Side-chain replacements in a minibinder for a clostridial sigma-70 region 4 protein

The target was an RNA polymerase sigma-70 region 4 domain-containing protein from Clostridia.

Target sequence: MLAKEVLRNSMDLNRRIKEQSVIYQDWKAMAMEIDEDEIHEIVEAAWDDLIASIRLKRKLEELIMANHNADQREILRLRYLYAATWDAIADELNDSVAWVKEQYQKALKKLSAETTESCKGCDCCAEEM

Starting binder sequence: SRRERIERLFAQLLRIYRPKLAETAEAIAAADPGSPLGRALRRRYAALIDGLIDALIETEDNV

Predicted starting complex, target first:
């Protein structure tokens, strides 16, 4: 799966996983009271969605951690896990919106190159911040 | 079964995290949204969500 597809599917992922966890638990409780095939099918679908989202977050975190720049990692985390606005990200990092967007574009460029890597921007000995 | 163990641990994690998230959400609602306190409380809420999700992932990996 291309990194761009992982990012697109990851928007607001932490909130989605939290909500999916609650939804699954609620339907599971209902299935203990109502023994109907349709309810059990809903439980199975909710479980599959939850597990898929948990695994998608693992993939997203791996992509983010491949970036050695701490600011770029935080921008990606805020943008995709929490759907933060550019203004909110700029406030959190105590910097301008323009600078945040520039760092974001640099981070996306690194991800677009992931399939044919040079030694730049991945396993090179860049110090983590 | 493995799935049943994961389900029980997920339920336990939600029981632990729900009151913490609710308490923080109430504090956010009482704070001035643009204030340093309001921003700090939002960061705490995000950290609690991260902690819950990390625990869910670890449970799925290790059970």
């Amino acid at each position: 799966m291309l990194a761009k597809e992982v990012l697109r599917n990851s928007m607001d992922l932490n909130r989605r996983i939290k909500e999916q966890s609650v939804i699954y638990q609620d339907w599971k409780a209902m299935a203990m009271e109502i023994d109907e095939d349709e309810i059990h099918e809903i439980v199975e679908a909710a479980w599959d969605d939850l597990i898929a989202s948990i695994r998608l977050k693992r993939k997203l975190e791996e992509l983010i951690m491949a970036n050695h720049n701490a600011d770029q990692r935080e921008i990606l985390r805020l943008r995709y896990l929490y759907a933060a606005t550019w203004d909110a990200i700029a406030d959190e990092l105590n910097d301008s919106v323009a600078w945040v967007k520039e760092q974001y574009q640099k981070a996306l460029k690194k991800l677009s190159a992931e399939t044919t890597e040079s030694c730049k921007g991945c396993d090179c000995c860049a110090e983590e911040m | 079964s493995r799935r049943e163990r994961i389900e029980r641990l997920f339920a336990q994690l939600l029981r632990i995290y729900r009151p913490k998230l609710a308490e923080t959400a109430e504090a956010i609602a009482a704070a001035d949204p643009g204030s340093p306190l309001g921003r700090a409380l939002r960061r705490r809420y995000a950290a609690l969500i991260d902690g819950l999700i990390d625990a869910l992932i670890e449970t799925e990996d290790n059970v």

All structures and effects on binding described here were computed by a structure prediction model, and none was measured in the laboratory.

1. The replacement F10I, in the binder's first helix, was expected to reduce affinity relative to the starting design, which remained the baseline. Phe10 had rested against a hydrophobic patch formed by the target's Trp47, Leu50 and Ile54. The variant could not be placed reliably on the target, so its contacts were unknown. Isoleucine, although hydrophobic, probably lacked the reach and broad face of the aromatic ring.

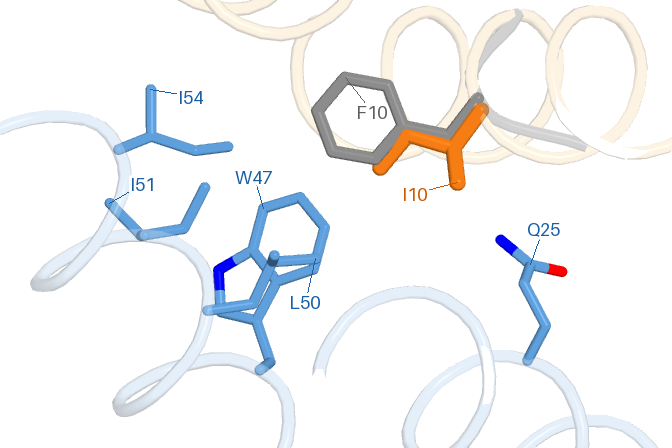
F10I with Gln25, Trp47, Leu50, Ile51 and Ile54; close-ups show the old side chain in gray, the new one in orange and target residues in blue. In every panel, a dashed line is a polar contact in that particular model; the discussion ignores those that don't recur across predictions.

2. D50N, in the second helix, was predicted to be severely damaging. The binder's Asp50 had formed hydrogen bonds to the target's Asn14 and Tyr82 and a salt bridge to its Lys57. No dependable arrangement emerged with asparagine. Because the amide preserves the approximate size of aspartate, the result suggested a need for the carboxylate, as a charge or as a hydrogen-bond acceptor.

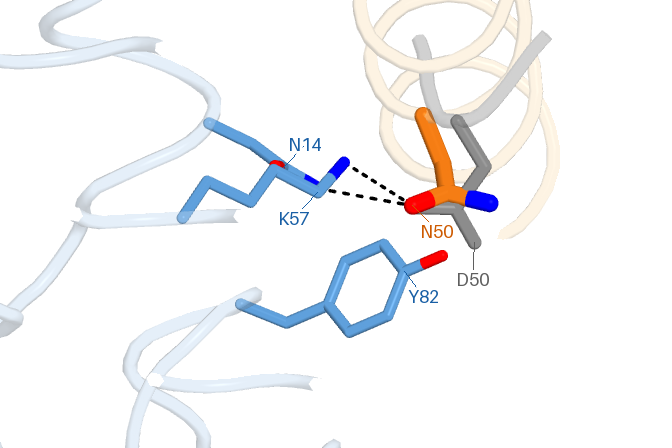
D50N with the target's Asn14, Lys57 and Tyr82.

3. The predicted effect of R18A, in the first helix, was negative. The binder's Arg18 had only grazed the target's Val22 and Asp26, and the alanine variant's position was uncertain. Such light contacts did not readily explain the loss, although attraction between arginine and the acidic Asp26 may have contributed.

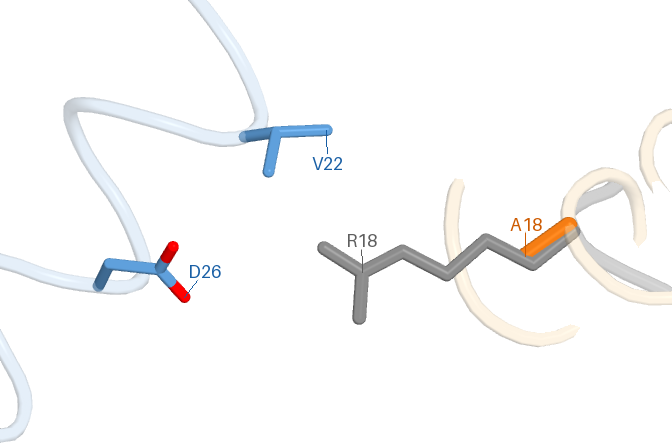
R18A beside the target's Val22 and Asp26.

4. D50M was expected to reduce affinity greatly. The model gave no trustworthy complex, but methionine's uncharged, largely nonpolar chain seemed a poor substitute for aspartate among the polar groups of the target's Asn14, Lys57 and Tyr82. Together with D50N, this pointed to a preference for an acidic residue here.

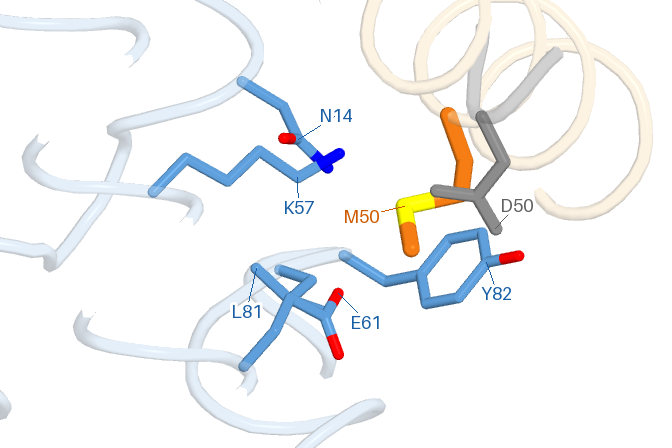
D50M among the target's Asn14, Lys57, Glu61, Leu81 and Tyr82.

5. For A11T, in the first helix, the predicted effect was strongly negative. The binder's Ala11 had made only marginal contact with the target's Gln25, and the variant had no well-defined placement, so contacts left the result unexplained. Threonine branches next to the backbone and favors helices less than alanine does, which offered one possible reason.

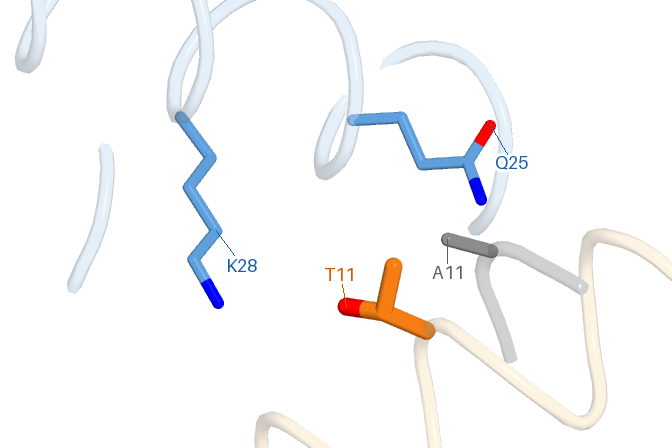
A11T near the target's Gln25 and Lys28.

6. I57V, in the second helix, was predicted to be advantageous and was carried into the baseline. Valine lay against the target's Ile54 and Lys57, as isoleucine had, while elsewhere the binder's Leu21 gained contact with the target's Lys18. Trimming the side chain by one carbon may have let the helices settle more closely without sacrificing local packing.

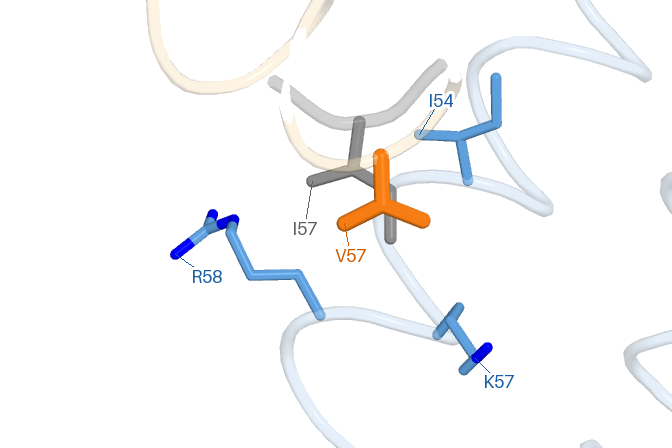
I57V with the target's Ile54, Lys57 and Arg58.

7. R18F was predicted to be highly damaging. In the new baseline, the binder's Arg18 leaned on the target's Val22 and formed a salt bridge with its Asp26. The variant's binding geometry was unresolved. A phenyl ring offers nonpolar surface but cannot form a salt bridge, so this result and R18A were both consistent with a role for the positive charge.

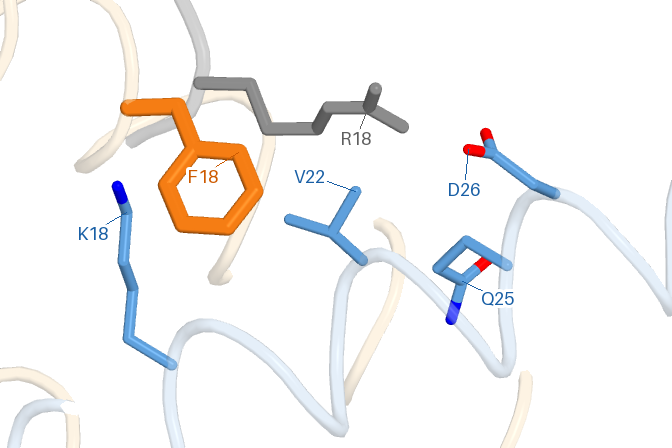
R18F amid the target's Lys18, Val22, Gln25 and Asp26.

8. A large reduction in affinity was expected from E60L, near the end of the second helix. The binder's Glu60 had combined packing against the target's Ile54 with a salt bridge to its Arg55. The leucine variant could not be positioned with confidence. Hydrophobic bulk apparently did not compensate for removing a negative charge from this basic stretch of the target.

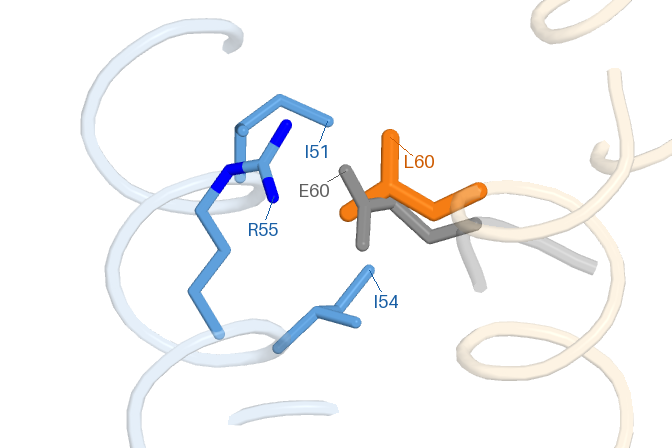
E60L alongside the target's Ile51, Ile54 and Arg55.

9. L14A, in the first helix, had a strongly negative predicted effect. The binder's Leu14 had nestled against the target's Ser21 and Gln25, one helical turn apart. No reliable complex was obtained with alanine, whose methyl group was probably too short to cover that surface. Even polar residues can provide a seat for a nonpolar side chain through their carbon atoms.

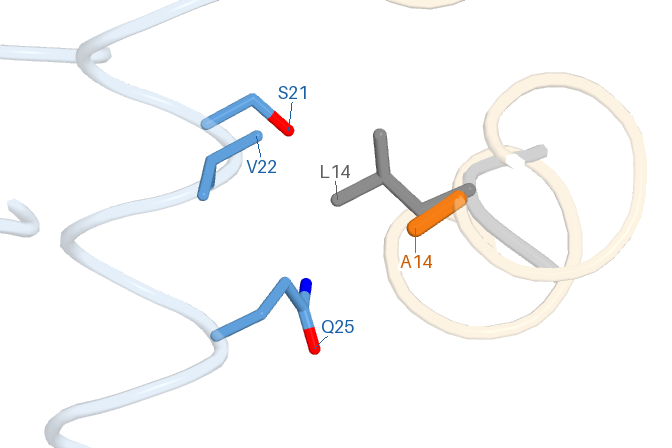
L14A facing the target's Ser21, Val22 and Gln25.

10. I53V, in the second helix, was expected to enhance affinity greatly and joined I57V in the baseline. Isoleucine had contacted the target's Asn14, Ile17, Lys18 and Lys57, and valine retained all but Lys18. Elsewhere, the binder's Arg18 gained a hydrogen bond to the target's Gln25, and the target's Arg58 gained a salt bridge with binder Glu60 and packing with binder Asp61. These gains on both helices suggested that the larger isoleucine had held the surfaces slightly apart.

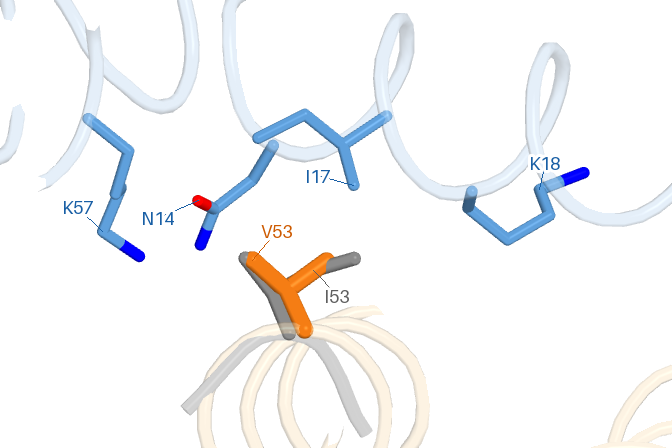
I53V among the target's Asn14, Ile17, Lys18 and Lys57.

11. L14G was predicted to be damaging. Where leucine had met the target's Ser21 and Gln25, glycine made no persistent contact, and the hydrogen bond from the binder's Arg18 to Gln25 also disappeared. As with alanine, lost packing was the likely cause, perhaps compounded by glycine's flexibility. The milder penalty did not establish glycine as preferable to alanine, because the baselines differed.

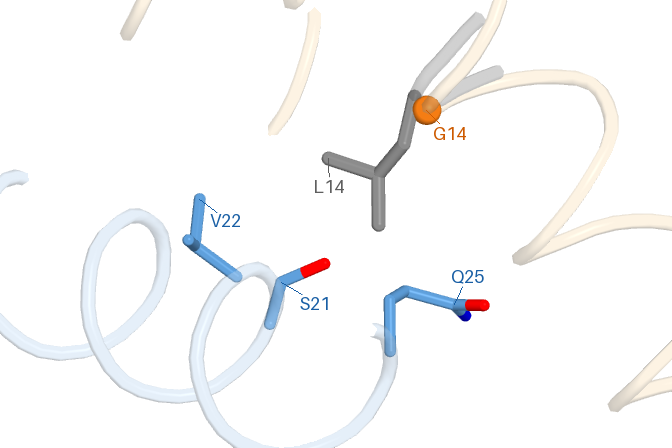
L14G opposite the target's Ser21, Val22 and Gln25.

12. The predicted effect of I6F, in the first helix, was negative. Isoleucine had touched the target's Trp47, and phenylalanine reached its Ile51 and Ile54 as well. However, the binder's Phe10 exchanged the target's Trp47 and Ile54 for its Ser21, Tyr24 and Gln25, and binder Glu7 lost its packing against Tyr24. The new ring appeared to crowd Phe10 toward a more polar surface, gaining contacts at its neighbor's expense.

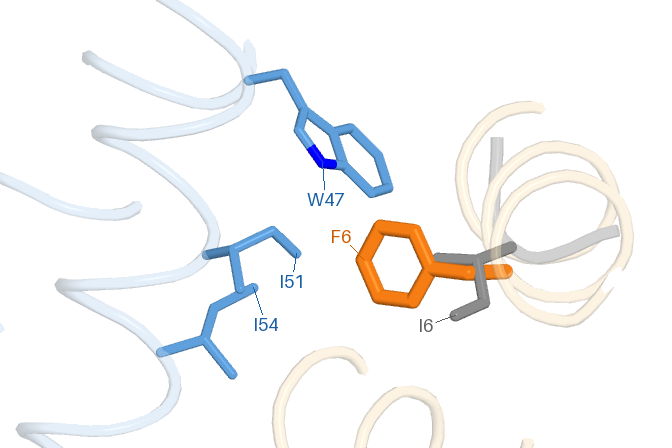
I6F with the target's Trp47, Ile51 and Ile54.

13. A46K, in the second helix, had a positive predicted effect and was retained alongside I53V/I57V. Alanine had scarcely reached the target's Tyr82, whereas lysine lay against it and made a hydrogen bond involving the backbone. The binder's Val57 meanwhile lost contact with the target's Arg58. No salt bridge appeared for the lysine, so the benefit plausibly came from the closer engagement of Tyr82, whose ring suits a long aliphatic chain.

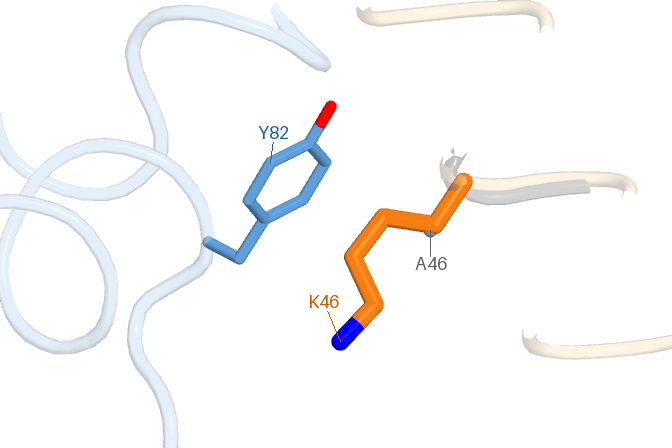
A46K next to the target's Tyr82.

14. R3Y, near the start of the first helix, was expected to reduce affinity sharply. Arginine had formed a salt bridge with the target's Glu44 while resting on its Trp47. Tyrosine kept the Trp47 contact and hydrogen-bonded to the target's Tyr24, but the salt bridge was gone. The binder also shifted, and its Tyr45 lost a hydrogen bond to the target's Lys18. The charge pair may have helped to align the interface.

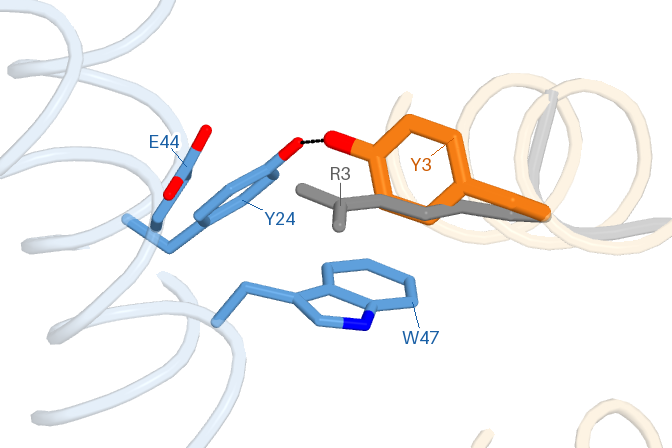
R3Y with the target's Tyr24, Glu44 and Trp47.

15. A11D was predicted to be tolerated, with essentially no change, and was not carried forward. Aspartate turned alanine's glancing contact with the target's Gln25 into a hydrogen bond. At the edge of an interface, such a bond may merely replace those that both groups would otherwise make with water.

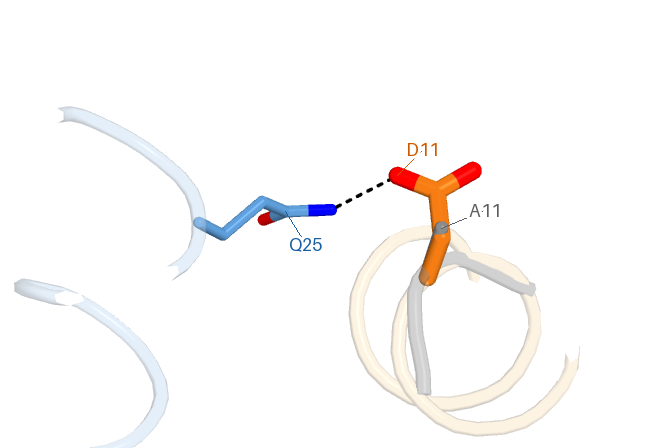
A11D beside the target's Gln25.

16. R3H was predicted to be damaging. Histidine preserved arginine's contact with the target's Trp47 but not the salt bridge to its Glu44. New packing of binder Leu14 against target Val22, and of binder Val57 against target Arg58, evidently did not make up the difference. Both rings tried at position 3 thus suggested that touching Trp47 was insufficient without a long, positively charged side chain.

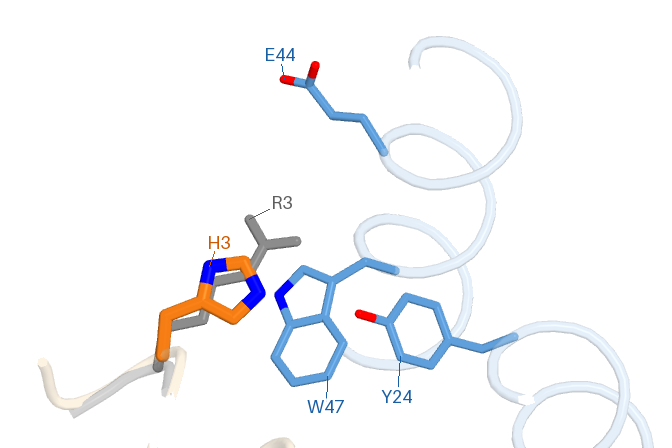
R3H near the target's Tyr24, Glu44 and Trp47.

17. F10V was expected to reduce affinity. Valine gave up phenylalanine's contacts with the target's Trp47, Leu50 and Ile54 and only brushed its Ser21, Tyr24 and Gln25. The target's Val22 also exchanged binder Arg18 for Leu14 as a packing partner. In agreement with F10I, a smaller branched side chain seemed unable to span the hydrophobic patch.

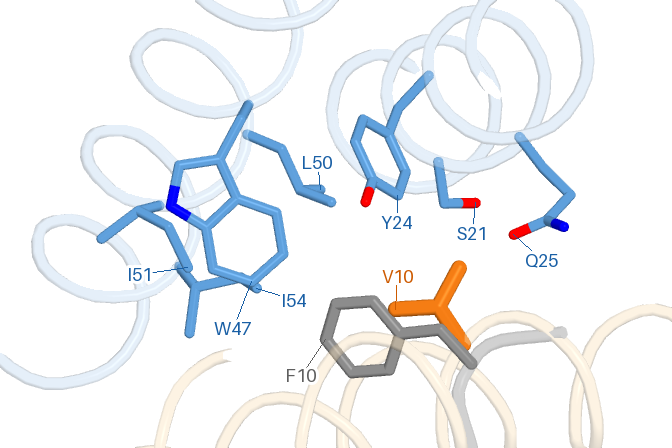
F10V with the target's Ser21, Tyr24, Gln25, Trp47, Leu50, Ile51 and Ile54.

18. The predicted effect of A11Q was neutral, and the baseline kept alanine. Like aspartate, glutamine hydrogen-bonded to the target's Gln25, which alanine had hardly touched, without evident benefit. Since both larger polar residues were tolerated, the penalty for threonine may have reflected its branching or the earlier baseline in which it was tried.

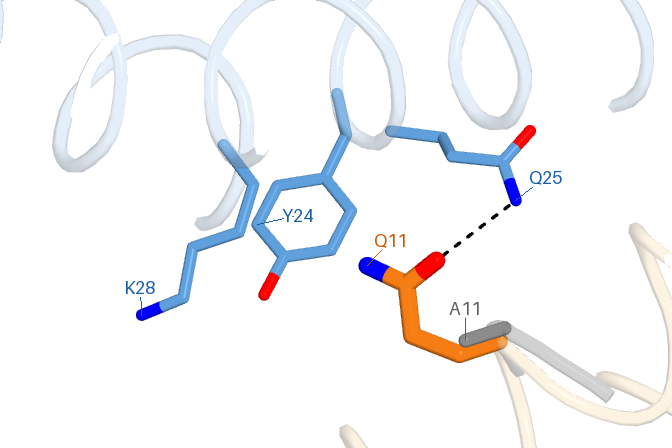
A11Q alongside the target's Tyr24, Gln25 and Lys28.

The best design overall was A46K/I53V/I57V. Its interface was modelled with confidence, and the combined predicted effect relative to the starting design was strongly positive.

Final binder sequence: SRRERIERLFAQLLRIYRPKLAETAEAIAAADPGSPLGRALRRRYKALIDGLVDALVETEDNV

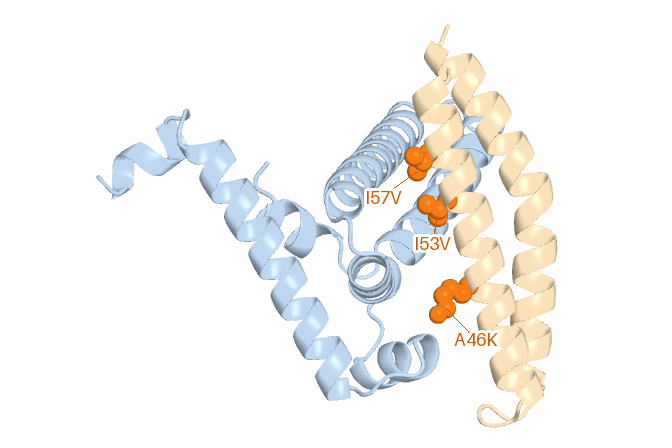
The final complex, with the target in pale blue, the binder in pale orange and the side chains that differ from the start as orange spheres.

On the binder's first helix, the predictions favored phenylalanine at position 10 for the target's Trp47, Leu50 and Ile54, a compact isoleucine beside it at position 6, and leucine at position 14 for the target's Ser21 and Gln25. They also favored arginines at positions 3 and 18, paired with the target's Glu44 and Asp26, respectively. Binder Glu7 engaged the target's Tyr24, Lys28 and Trp47, although it was never varied.

On the second helix, the predictions favored valine over isoleucine at positions 53 and 57, lysine at position 46 against the target's Tyr82, and acidic residues at positions 50 and 60. In the final model, binder Asp50 hydrogen-bonded to the target's Asn14 and Tyr82, while the salt bridge to target Lys57 came from binder Asp54. Binder Glu60 paired with the target's Arg55 and Arg58, the latter shared with binder Asp61.

The changes to avoid, according to the predictions, were removing the charges at binder positions 3, 18, 50 and 60, shrinking the side chains at 10 and 14, and introducing a bulky ring at 6 or threonine at 11. Added hydrogen bonding at position 11 brought no predicted gain. Overall, the models of this target favored hydrophobic side chains sized to fit without crowding, flanked by complementary charges.